# Antibody substitutions against a winged helix-turn-helix regulator

A glycine sits in a loop at this site, with no side chain to shield its backbone from an approaching antibody. It belongs to the target, a bacterial winged helix-turn-helix transcriptional regulator. Every structure and outcome here is computed, and no binding has been measured.

Target sequence: MGIDHESSTPLYVQLAALLRAQIEDGTITKRLPSVKTLSQEHGVSHITAERALTTLKDAGLITPVIGKGYYVAGT

Starting antibody Fv: VH: EVQLQESGPGLVQPSQSLSITCTVSGFSLTIFAVHWVRQSPGKGLEWLGVIYIDDATDYNAAFISRLSISKDNSKSQVFFKMNSLQTNDTAIYFCVRNLYISIYYPYWGQGTLVTVSA VL: DVLMTQTPLSLPVSLGDQASISCRSSQTLLDSDGNILLEWYLQKPGQSPKLLIYKASNRYSGVPDRFSGSGSGTDFTLKISRVEAADLGVYYCFQSIEFPYTFGGGTKLEIK

Structure prediction before any mutation:
């Protein structure tokens, strides 16, 4: 299951929802994939990938760690 | 079956523009990004740019002033345009799905030869 | 730009020989996720490049186990334990750590 530009839901919302599901099911436990990895794996621009991560950060689900990327909150 | 096929002009005169169409089948441009690569005697394989599923693009800085990539998702076509061609732009031009993905095989078109000659 | 330097330029072999091809990058290809963003491709005459190795050491599906990749940081090696006629062609290394993505200059594997 991936993300699809044909959907009426913005791509960054779709990607954020995918990542949230992976945090909730334990696929992601500590560090989230980088912007580069998200862009390469999902075929989205770096801007879209960054916006997905910012959405999760603003929701309190992940926290940036300088020089290391984003981590699941409380790890 | 995943396929990409390039269609280009073959011969272009110096200072003219190059237009190449990549027609894809077996996958959707709303789900996969497409990259462009060329192969020339002088420079070998060169990555030129990418168009993402969200229509954003990234270009090799050496080409950014003269390169434009666009697409029409409903026609399953990606369009490559490069201005101000010179003889050293003579190359085989490829469109490629997933050039850098570690667990997915990149699918390359067969390539189209473009010769720039007076 | 990340410079990818391959040696040798041409590698003449006899069938059944071991072959070793070097690729050196001008900066590390290790990303923040711990992946080494280095691939090897083989291009046979008249064909498009074909993926052999991804993430420096992983064989893509269907690639014979006589191909092996190794290395980390900036120094990478592709080895072929027993060269067959089907292995002849030009080998390229490729990095996707930063734009522009770049290929090595190629190593032609050919019969002595």
């Amino acid at each position: 299951m991936g993300i699809d530009h044909e959907s009426s839901t913005p791509l960054y919302v779709q990607l954020a929802a995918l990542l949230r599901a992976q945090i909730e099911d334990g696929t992601i436990t500590k560090r989230l994939p980088s912007v580069k990895t998200l862009s390469q794996e999902h075929g989205v621009s770096h801007i879209t990938a960054e916006r997905a991560l910012t959405t999760l950060k603003d929701a309190g689900l992940i926290t940036p760690v300088i020089g290391k990327g984003y981590y699941v909150a409380g790890t | 079956e995943v396929q990409l096929q390039e269609s280009g002009p073959g011969l272009v005169q110096p200072s003219q523009s190059l237009s190449i169409t990549c027609t894809v089948s077996g996958f959707s441009l709303t789900i996969f990004a497409v990259h462009w690569v060329r192969q020339s005697p002088g420079k070998g394989l060169e990555w030129l740019g990418v168009i993402y599923i969200d229509d954003a693009t990234d270009y090799n800085a050496a080409f950014i002033s003269r390169l434009s990539i666009s697409k029409d998702n409903s026609k399953s076509q990606v369009f490559f345009k490069m201005n101000s061609l010179q003889t050293n732009d003579t190359a085989i031009y490829f469109c490629v799905r997933n050039l850098y993905i570690s667990i997915y095989y990149p699918y390359w078109g067969q390539g189209t030869l473009v010769t720039v000659s007076a | 730009d990340v410079l990818m330097t391959q040696t040798p330029l041409s590698l003449p072999v006899s069938l059944g020989d071991q072959a070793s091809i070097s690729c050196r990058s001008s900066q590390t290809l290790l990303d923040s996720d711990g992946n080494i963003l280095l691939e090897w491709y083989l291009q046979k005459p008249g064909q498009s490049p074909k993926l052999l190795i991804y993430k420096a050491s992983n064989r893509y599906s269907g690639v014979p186990d006589r191909f092996s990749g190794s290395g980390s940081g900036t120094d990478f090696t592709l080895k072929i334990s027993r060269v067959e006629a089907a292995d002849l062609g030009v080998y390229y290394c490729f990095q996707s750590i930063e734009f522009p993505y770049t290929f090595g200059g190629g190593t032609k594997l050919e019969i002595k």

H: and L: mark the antibody's heavy and light chains, each numbered sequentially. Unprefixed residues belong to the target. Each step is built on the running best and compared with it.

## H:Ile101 to Tyr and L:Gly34 to Ile

Q: What do larger side chains do in CDR-H3 and CDR-L1?

A: Predicted binding is weaker, and the starting design stays. H:Tyr101 touches Glu41 as the isoleucine did, and L:Ile34 newly reaches Arg31. Elsewhere, H:Asp54 loses its hydrogen bonds to Ser45, which may outweigh the gains.

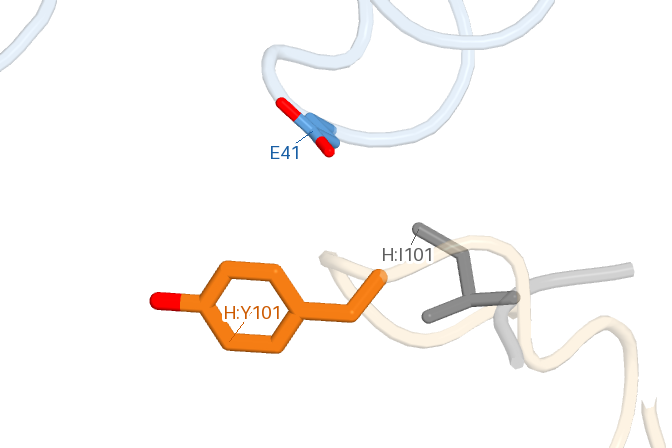
H:Ile101 to Tyr beside Glu41, with the old side chain gray, the new one orange and target residues blue. Dashes in these pictures mark polar contacts in a single prediction; the description keeps to bonds found in a majority of the models.

## H:Leu29 to Ser and H:Ile31 to Tyr

Q: How does this CDR-H1 pair fare?

A: Predicted binding is stronger, making this the running best. H:Tyr31 rests against His5, a plausible ring partner, whereas the isoleucine met Asp4. Neither residue at H:29 has a steady target contact, and H:Thr30 loses its hydrogen bonds to Asp4 and His5. The substitutions' contributions cannot be separated.

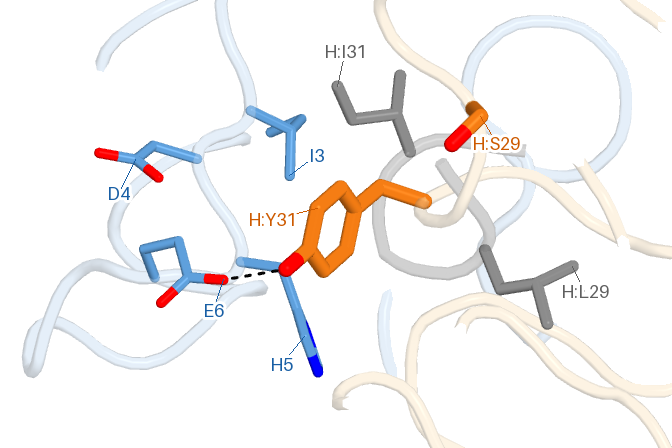
H:Leu29 to Ser and H:Ile31 to Tyr, with Asp4 and His5.

## H:Ile53 to Phe

Q: Does a ring suit this CDR-H2 position?

A: Predicted binding is much weaker. Phenylalanine keeps the His5 and Leu11 contacts and the backbone hydrogen bond to Gly43, but loses isoleucine's packing against that glycine. The branched side chain probably fits better.

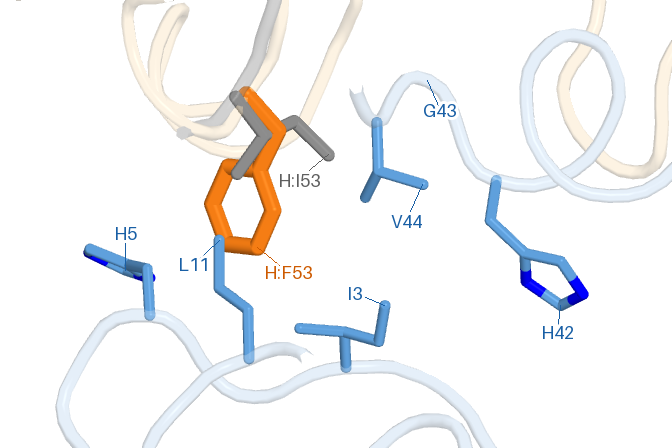
H:Ile53 to Phe near His5, Leu11 and Gly43.

## H:Tyr52 to Phe and L:Asp33 to Glu

Q: What follows from these conservative substitutions?

A: Predicted binding is about the same, so neither is kept. H:Phe52 still covers Gly43, Val44 and Ser45, suggesting the hydroxyl is dispensable. In CDR-L1, the longer L:Glu33 retains hydrogen bonds to Ser34 and Thr37 but loses the Arg31 salt bridge.

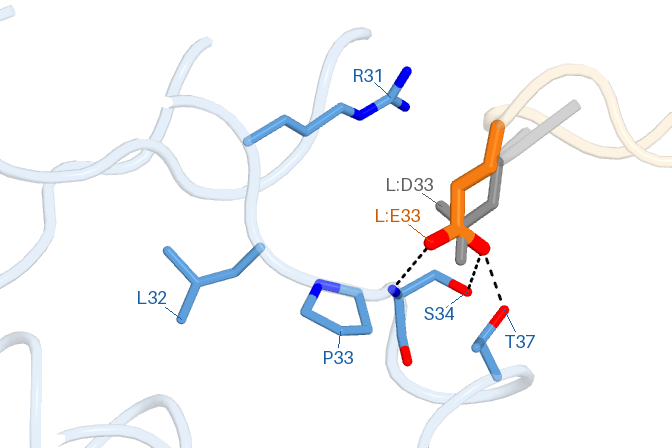
L:Asp33 to Glu with Arg31, Ser34 and Thr37.

## H:Tyr104 to Phe

Q: Does this CDR-H3 hydroxyl matter?

A: Predicted binding hardly changes, and the tyrosine stays. It only grazes Met1, and phenylalanine's firmer contact there brings no clear benefit.

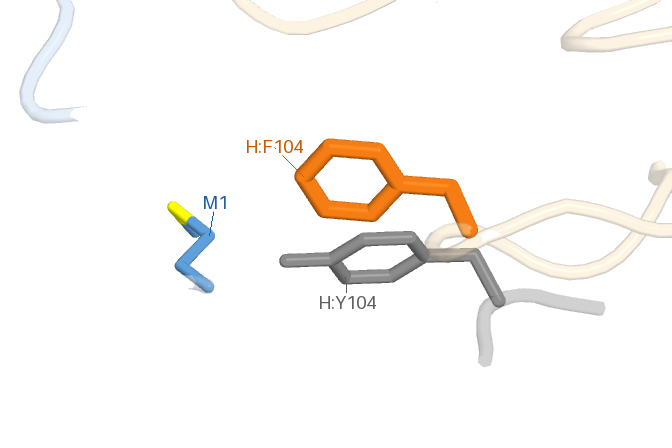
H:Tyr104 to Phe beside Met1.

## H:Tyr104 to Met

Q: What about a flexible side chain here?

A: Predicted binding becomes far weaker. Methionine brushes Gln40 instead of Met1, and such faint contacts do not explain the drop. Since phenylalanine is tolerated, a ring may help shape the loop.

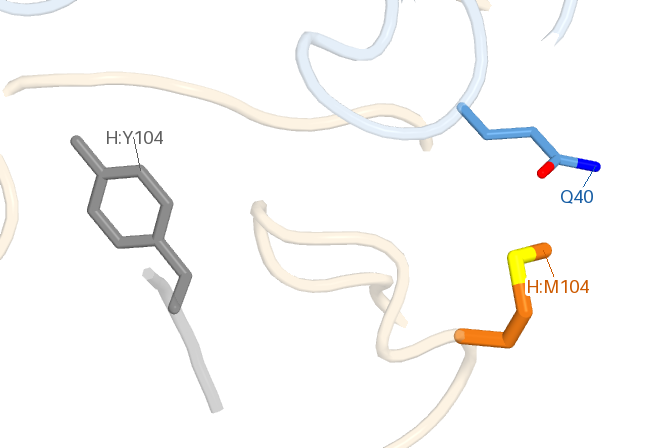
H:Tyr104 to Met near Gln40.

## H:Asp54 to Tyr

Q: Can tyrosine replace this CDR-H2 acid?

A: Predicted binding is much weaker, and the antibody's placement becomes uncertain. Aspartate hydrogen-bonds to Thr48 and to both the backbone and side chain of Ser45. A bulky neutral ring probably cannot reproduce that arrangement.

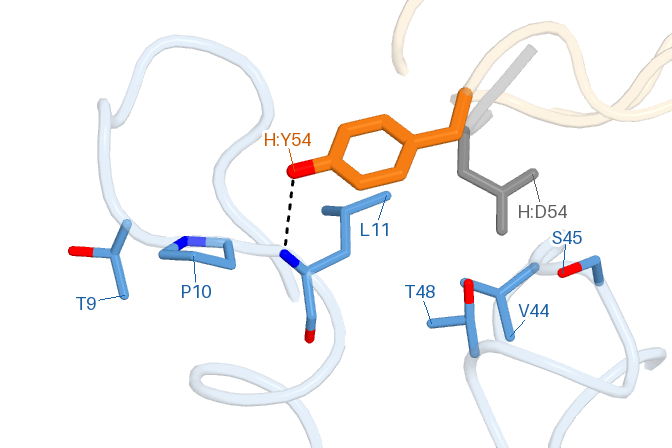
H:Asp54 to Tyr with Ser45 and Thr48.

## H:Tyr52 to Lys

Q: How does a positive charge fare here?

A: The result is far weaker predicted binding. Lysine reaches Gly43 and Val44 but loses Ser45, and H:Ala33 also leaves Gly43. A flat ring seems to cover this uncharged loop better.

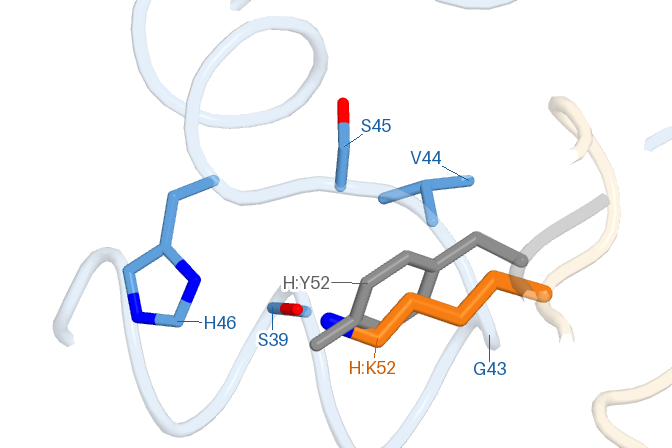
H:Tyr52 to Lys beside Gly43, Val44 and Ser45.

## H:Asp54 to Ser and L:Glu98 to Thr

Q: What happens when hydroxyls replace these acids?

A: Predicted binding is much weaker, with no reliable placement. L:Glu98, in CDR-L3, only skims Lys36 in the running best. Losing the carboxylate that holds Ser45 and Thr48 is the likelier cause, though this pair cannot establish it.

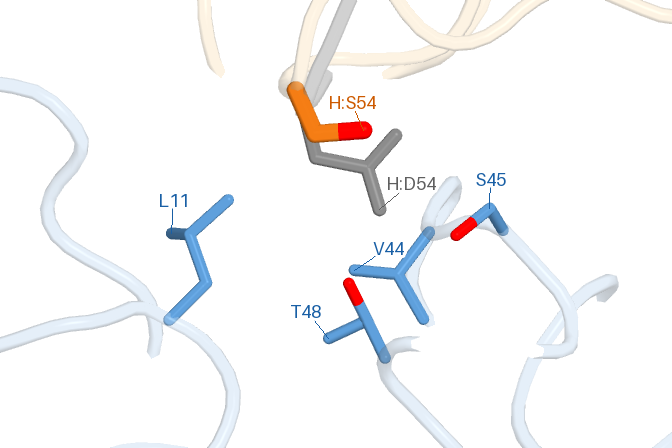
H:Asp54 to Ser, laid onto the earlier pose, with Ser45 and Thr48.

## L:Tyr101 to Lys

Q: Can lysine serve at this CDR-L3 position?

A: It makes predicted binding far weaker. Tyrosine hydrogen-bonds to Gln40, which lysine scarcely reaches, and new heavy-chain contacts do not compensate. The rigid ring may hold its polar tip in place better.

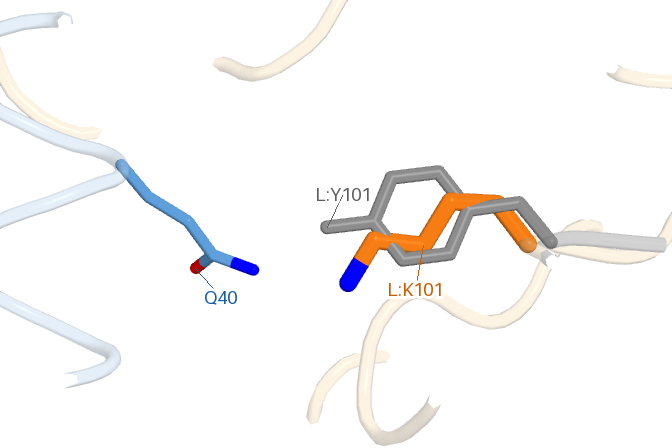
L:Tyr101 to Lys near Gln40.

## H:Tyr52 to Gly

Q: What if this side chain is removed?

A: Predicted binding is much weaker, and the model finds no dependable arrangement. Glycine has no side chain to lay across Gly43, Val44 and Ser45, and it may also loosen CDR-H2.

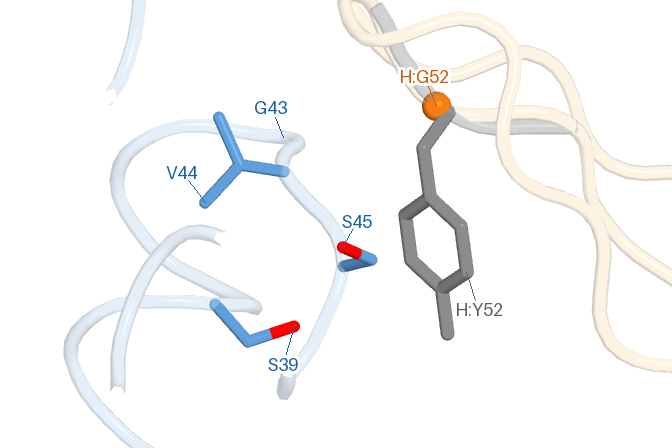
H:Tyr52 to Gly with Gly43, Val44 and Ser45.

## H:Tyr52 to Pro and H:Ser102 to Lys

Q: How do proline in CDR-H2 and lysine in CDR-H3 combine?

A: Far weaker binding is predicted, with placement unresolved. Proline lacks tyrosine's broad face and constrains the backbone, while lysine replaces a small residue lying against Glu41. Either could be responsible.

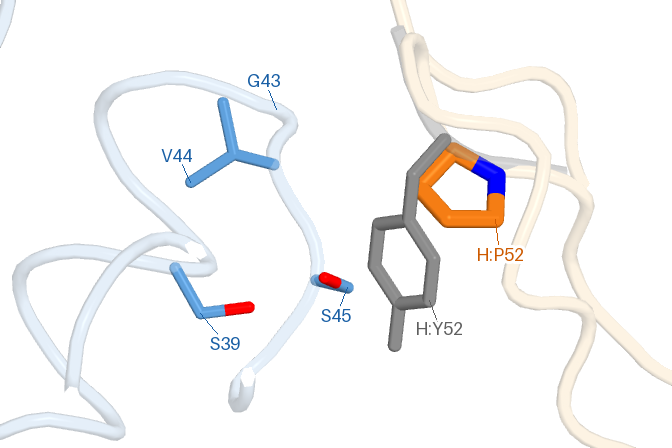
H:Tyr52 to Pro with Gly43, Val44 and Ser45.

## H:Tyr52 to Phe and H:Ser102 to Gly

Q: What does trimming both side chains do?

A: Predicted binding is again much weaker. H:Phe52 keeps the ring's contacts, but H:Gly102 only brushes Gln40 and Glu41, where serine sat against Glu41. Phenylalanine was tolerated in another pairing, so suspicion falls on the glycine, although it is not tested alone.

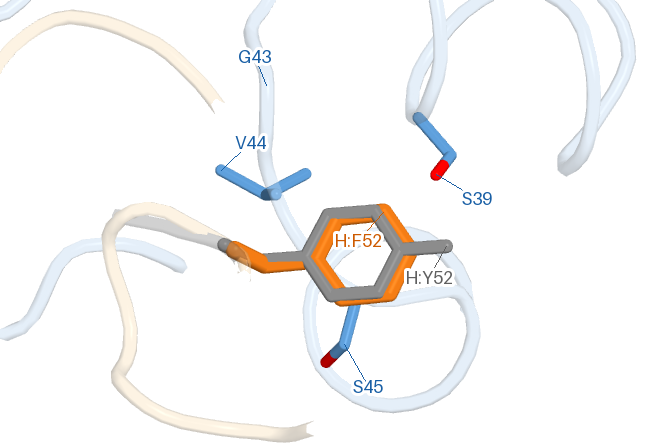
H:Tyr52 to Phe beside Gly43, Val44 and Ser45.

## H:Asp54 to Asn

Q: Can an amide stand in for the carboxylate?

A: Predicted binding is far weaker, and the pose is uncertain. Asparagine is similar in size but drops the charge and swaps an acceptor for a donor. With the tyrosine and serine results, this suggests Ser45 and Thr48 favor a carboxylate.

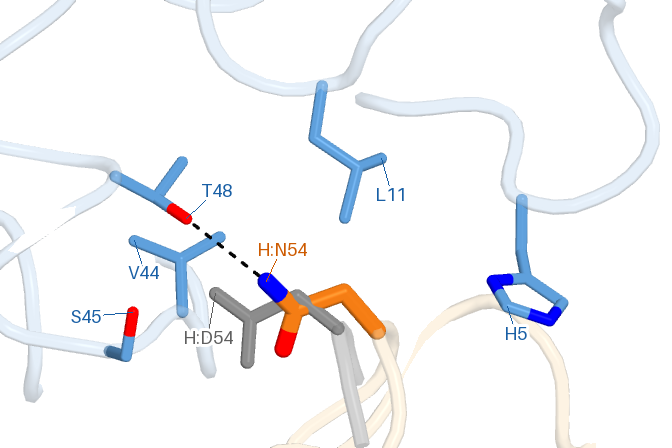
H:Asp54 to Asn with Ser45 and Thr48.

## H:Ala56 to Glu

Q: What does a longer, acidic side chain do in CDR-H2?

A: Predicted binding is stronger, and this becomes the running best. Alanine hardly reaches Ser45, whereas glutamate lies against both Ser45 and Ile47. L:Phe99 also gains contact with His46. No salt bridge appears, so reach may matter more than charge.

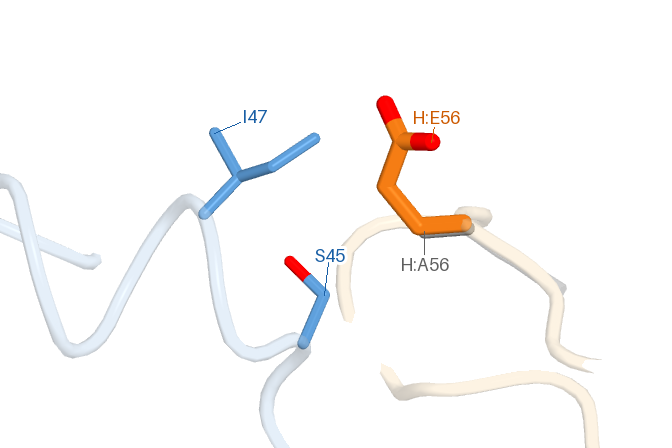
H:Ala56 to Glu beside Ser45 and Ile47.

## H:Ile103 to Glu and L:Asp33 to Tyr

Q: What if CDR-H3 gains an acid while CDR-L1 loses one?

A: Much weaker binding is predicted. H:Glu103 hydrogen-bonds to Glu41 and His42 but gives up isoleucine's packing and brings like charges together. L:Tyr33 spreads from Arg31 to Ser34, losing the salt bridge and the side-chain bonds to Ser34 and Thr37. Either substitution could hurt.

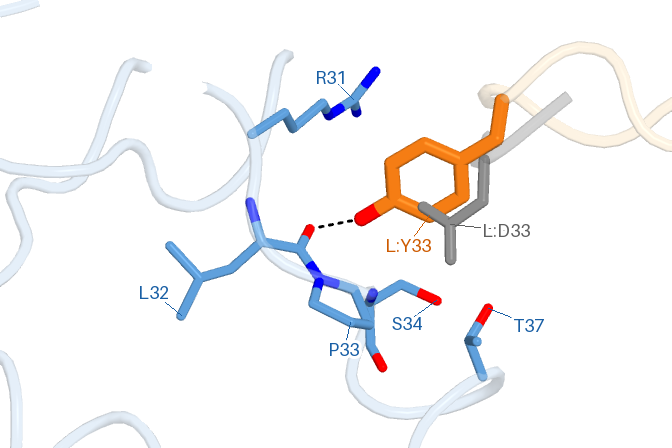
L:Asp33 to Tyr with Arg31, Ser34 and Thr37.

## H:Val34 to Ala

Q: What does shrinking this CDR-H1 residue do?

A: Predicted binding is stronger, and the substitution is kept. Neither residue touches the target steadily, so contacts do not explain the gain. The loop may settle differently.

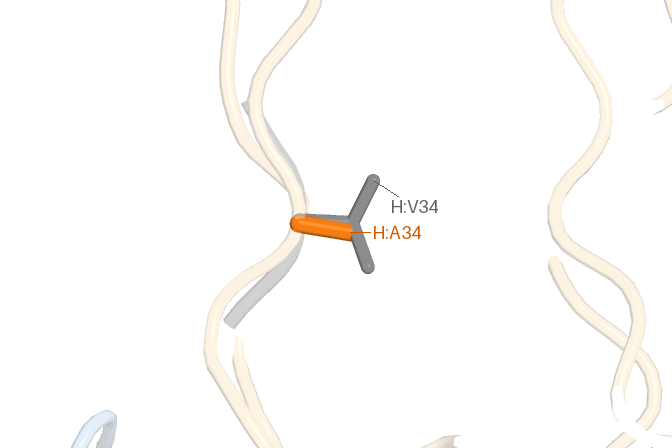
H:Val34 to Ala, with no target residue close enough to draw.

## The final design

The best design overall carries H:Leu29 to Ser, H:Ile31 to Tyr, H:Val34 to Ala and H:Ala56 to Glu. Its predicted binding is far stronger than the starting design's, and its interface is modelled confidently.

Final sequence: VH: EVQLQESGPGLVQPSQSLSITCTVSGFSSTYFAAHWVRQSPGKGLEWLGVIYIDDETDYNAAFISRLSISKDNSKSQVFFKMNSLQTNDTAIYFCVRNLYISIYYPYWGQGTLVTVSA VL: DVLMTQTPLSLPVSLGDQASISCRSSQTLLDSDGNILLEWYLQKPGQSPKLLIYKASNRYSGVPDRFSGSGSGTDFTLKISRVEAADLGVYYCFQSIEFPYTFGGGTKLEIK

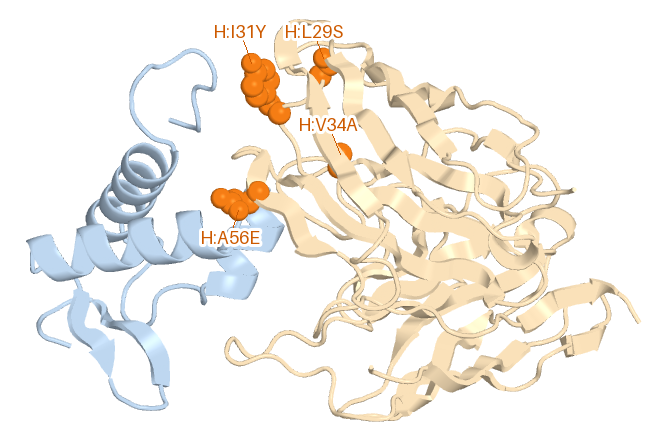
The final complex, target pale blue and antibody pale orange, with substituted side chains as orange spheres.

## What this target wants

The predictions favor a close CDR-H2 fit around Gly43: an aromatic ring at H:52, isoleucine at H:53, aspartate at H:54 for Ser45 and Thr48, and a longer side chain such as glutamate at H:56 to reach Ile47.

Around that core, they favor a ring at H:104 and L:Tyr101 near Gln40, although the latter's hydrogen bond is not evident in the final model. Paired substitutions give more tentative support to H:Tyr31 against His5, H:Ser102 and H:Ile103 against Glu41, and an acid at L:33 for Ser34 and Thr37. Smaller residues at H:34, and possibly H:29, appear to help indirectly.

The changes to avoid, by these predictions, are removing the H:54 carboxylate, putting a ring at H:53, and trading the rings at H:52, H:104 or L:101 for flexible side chains.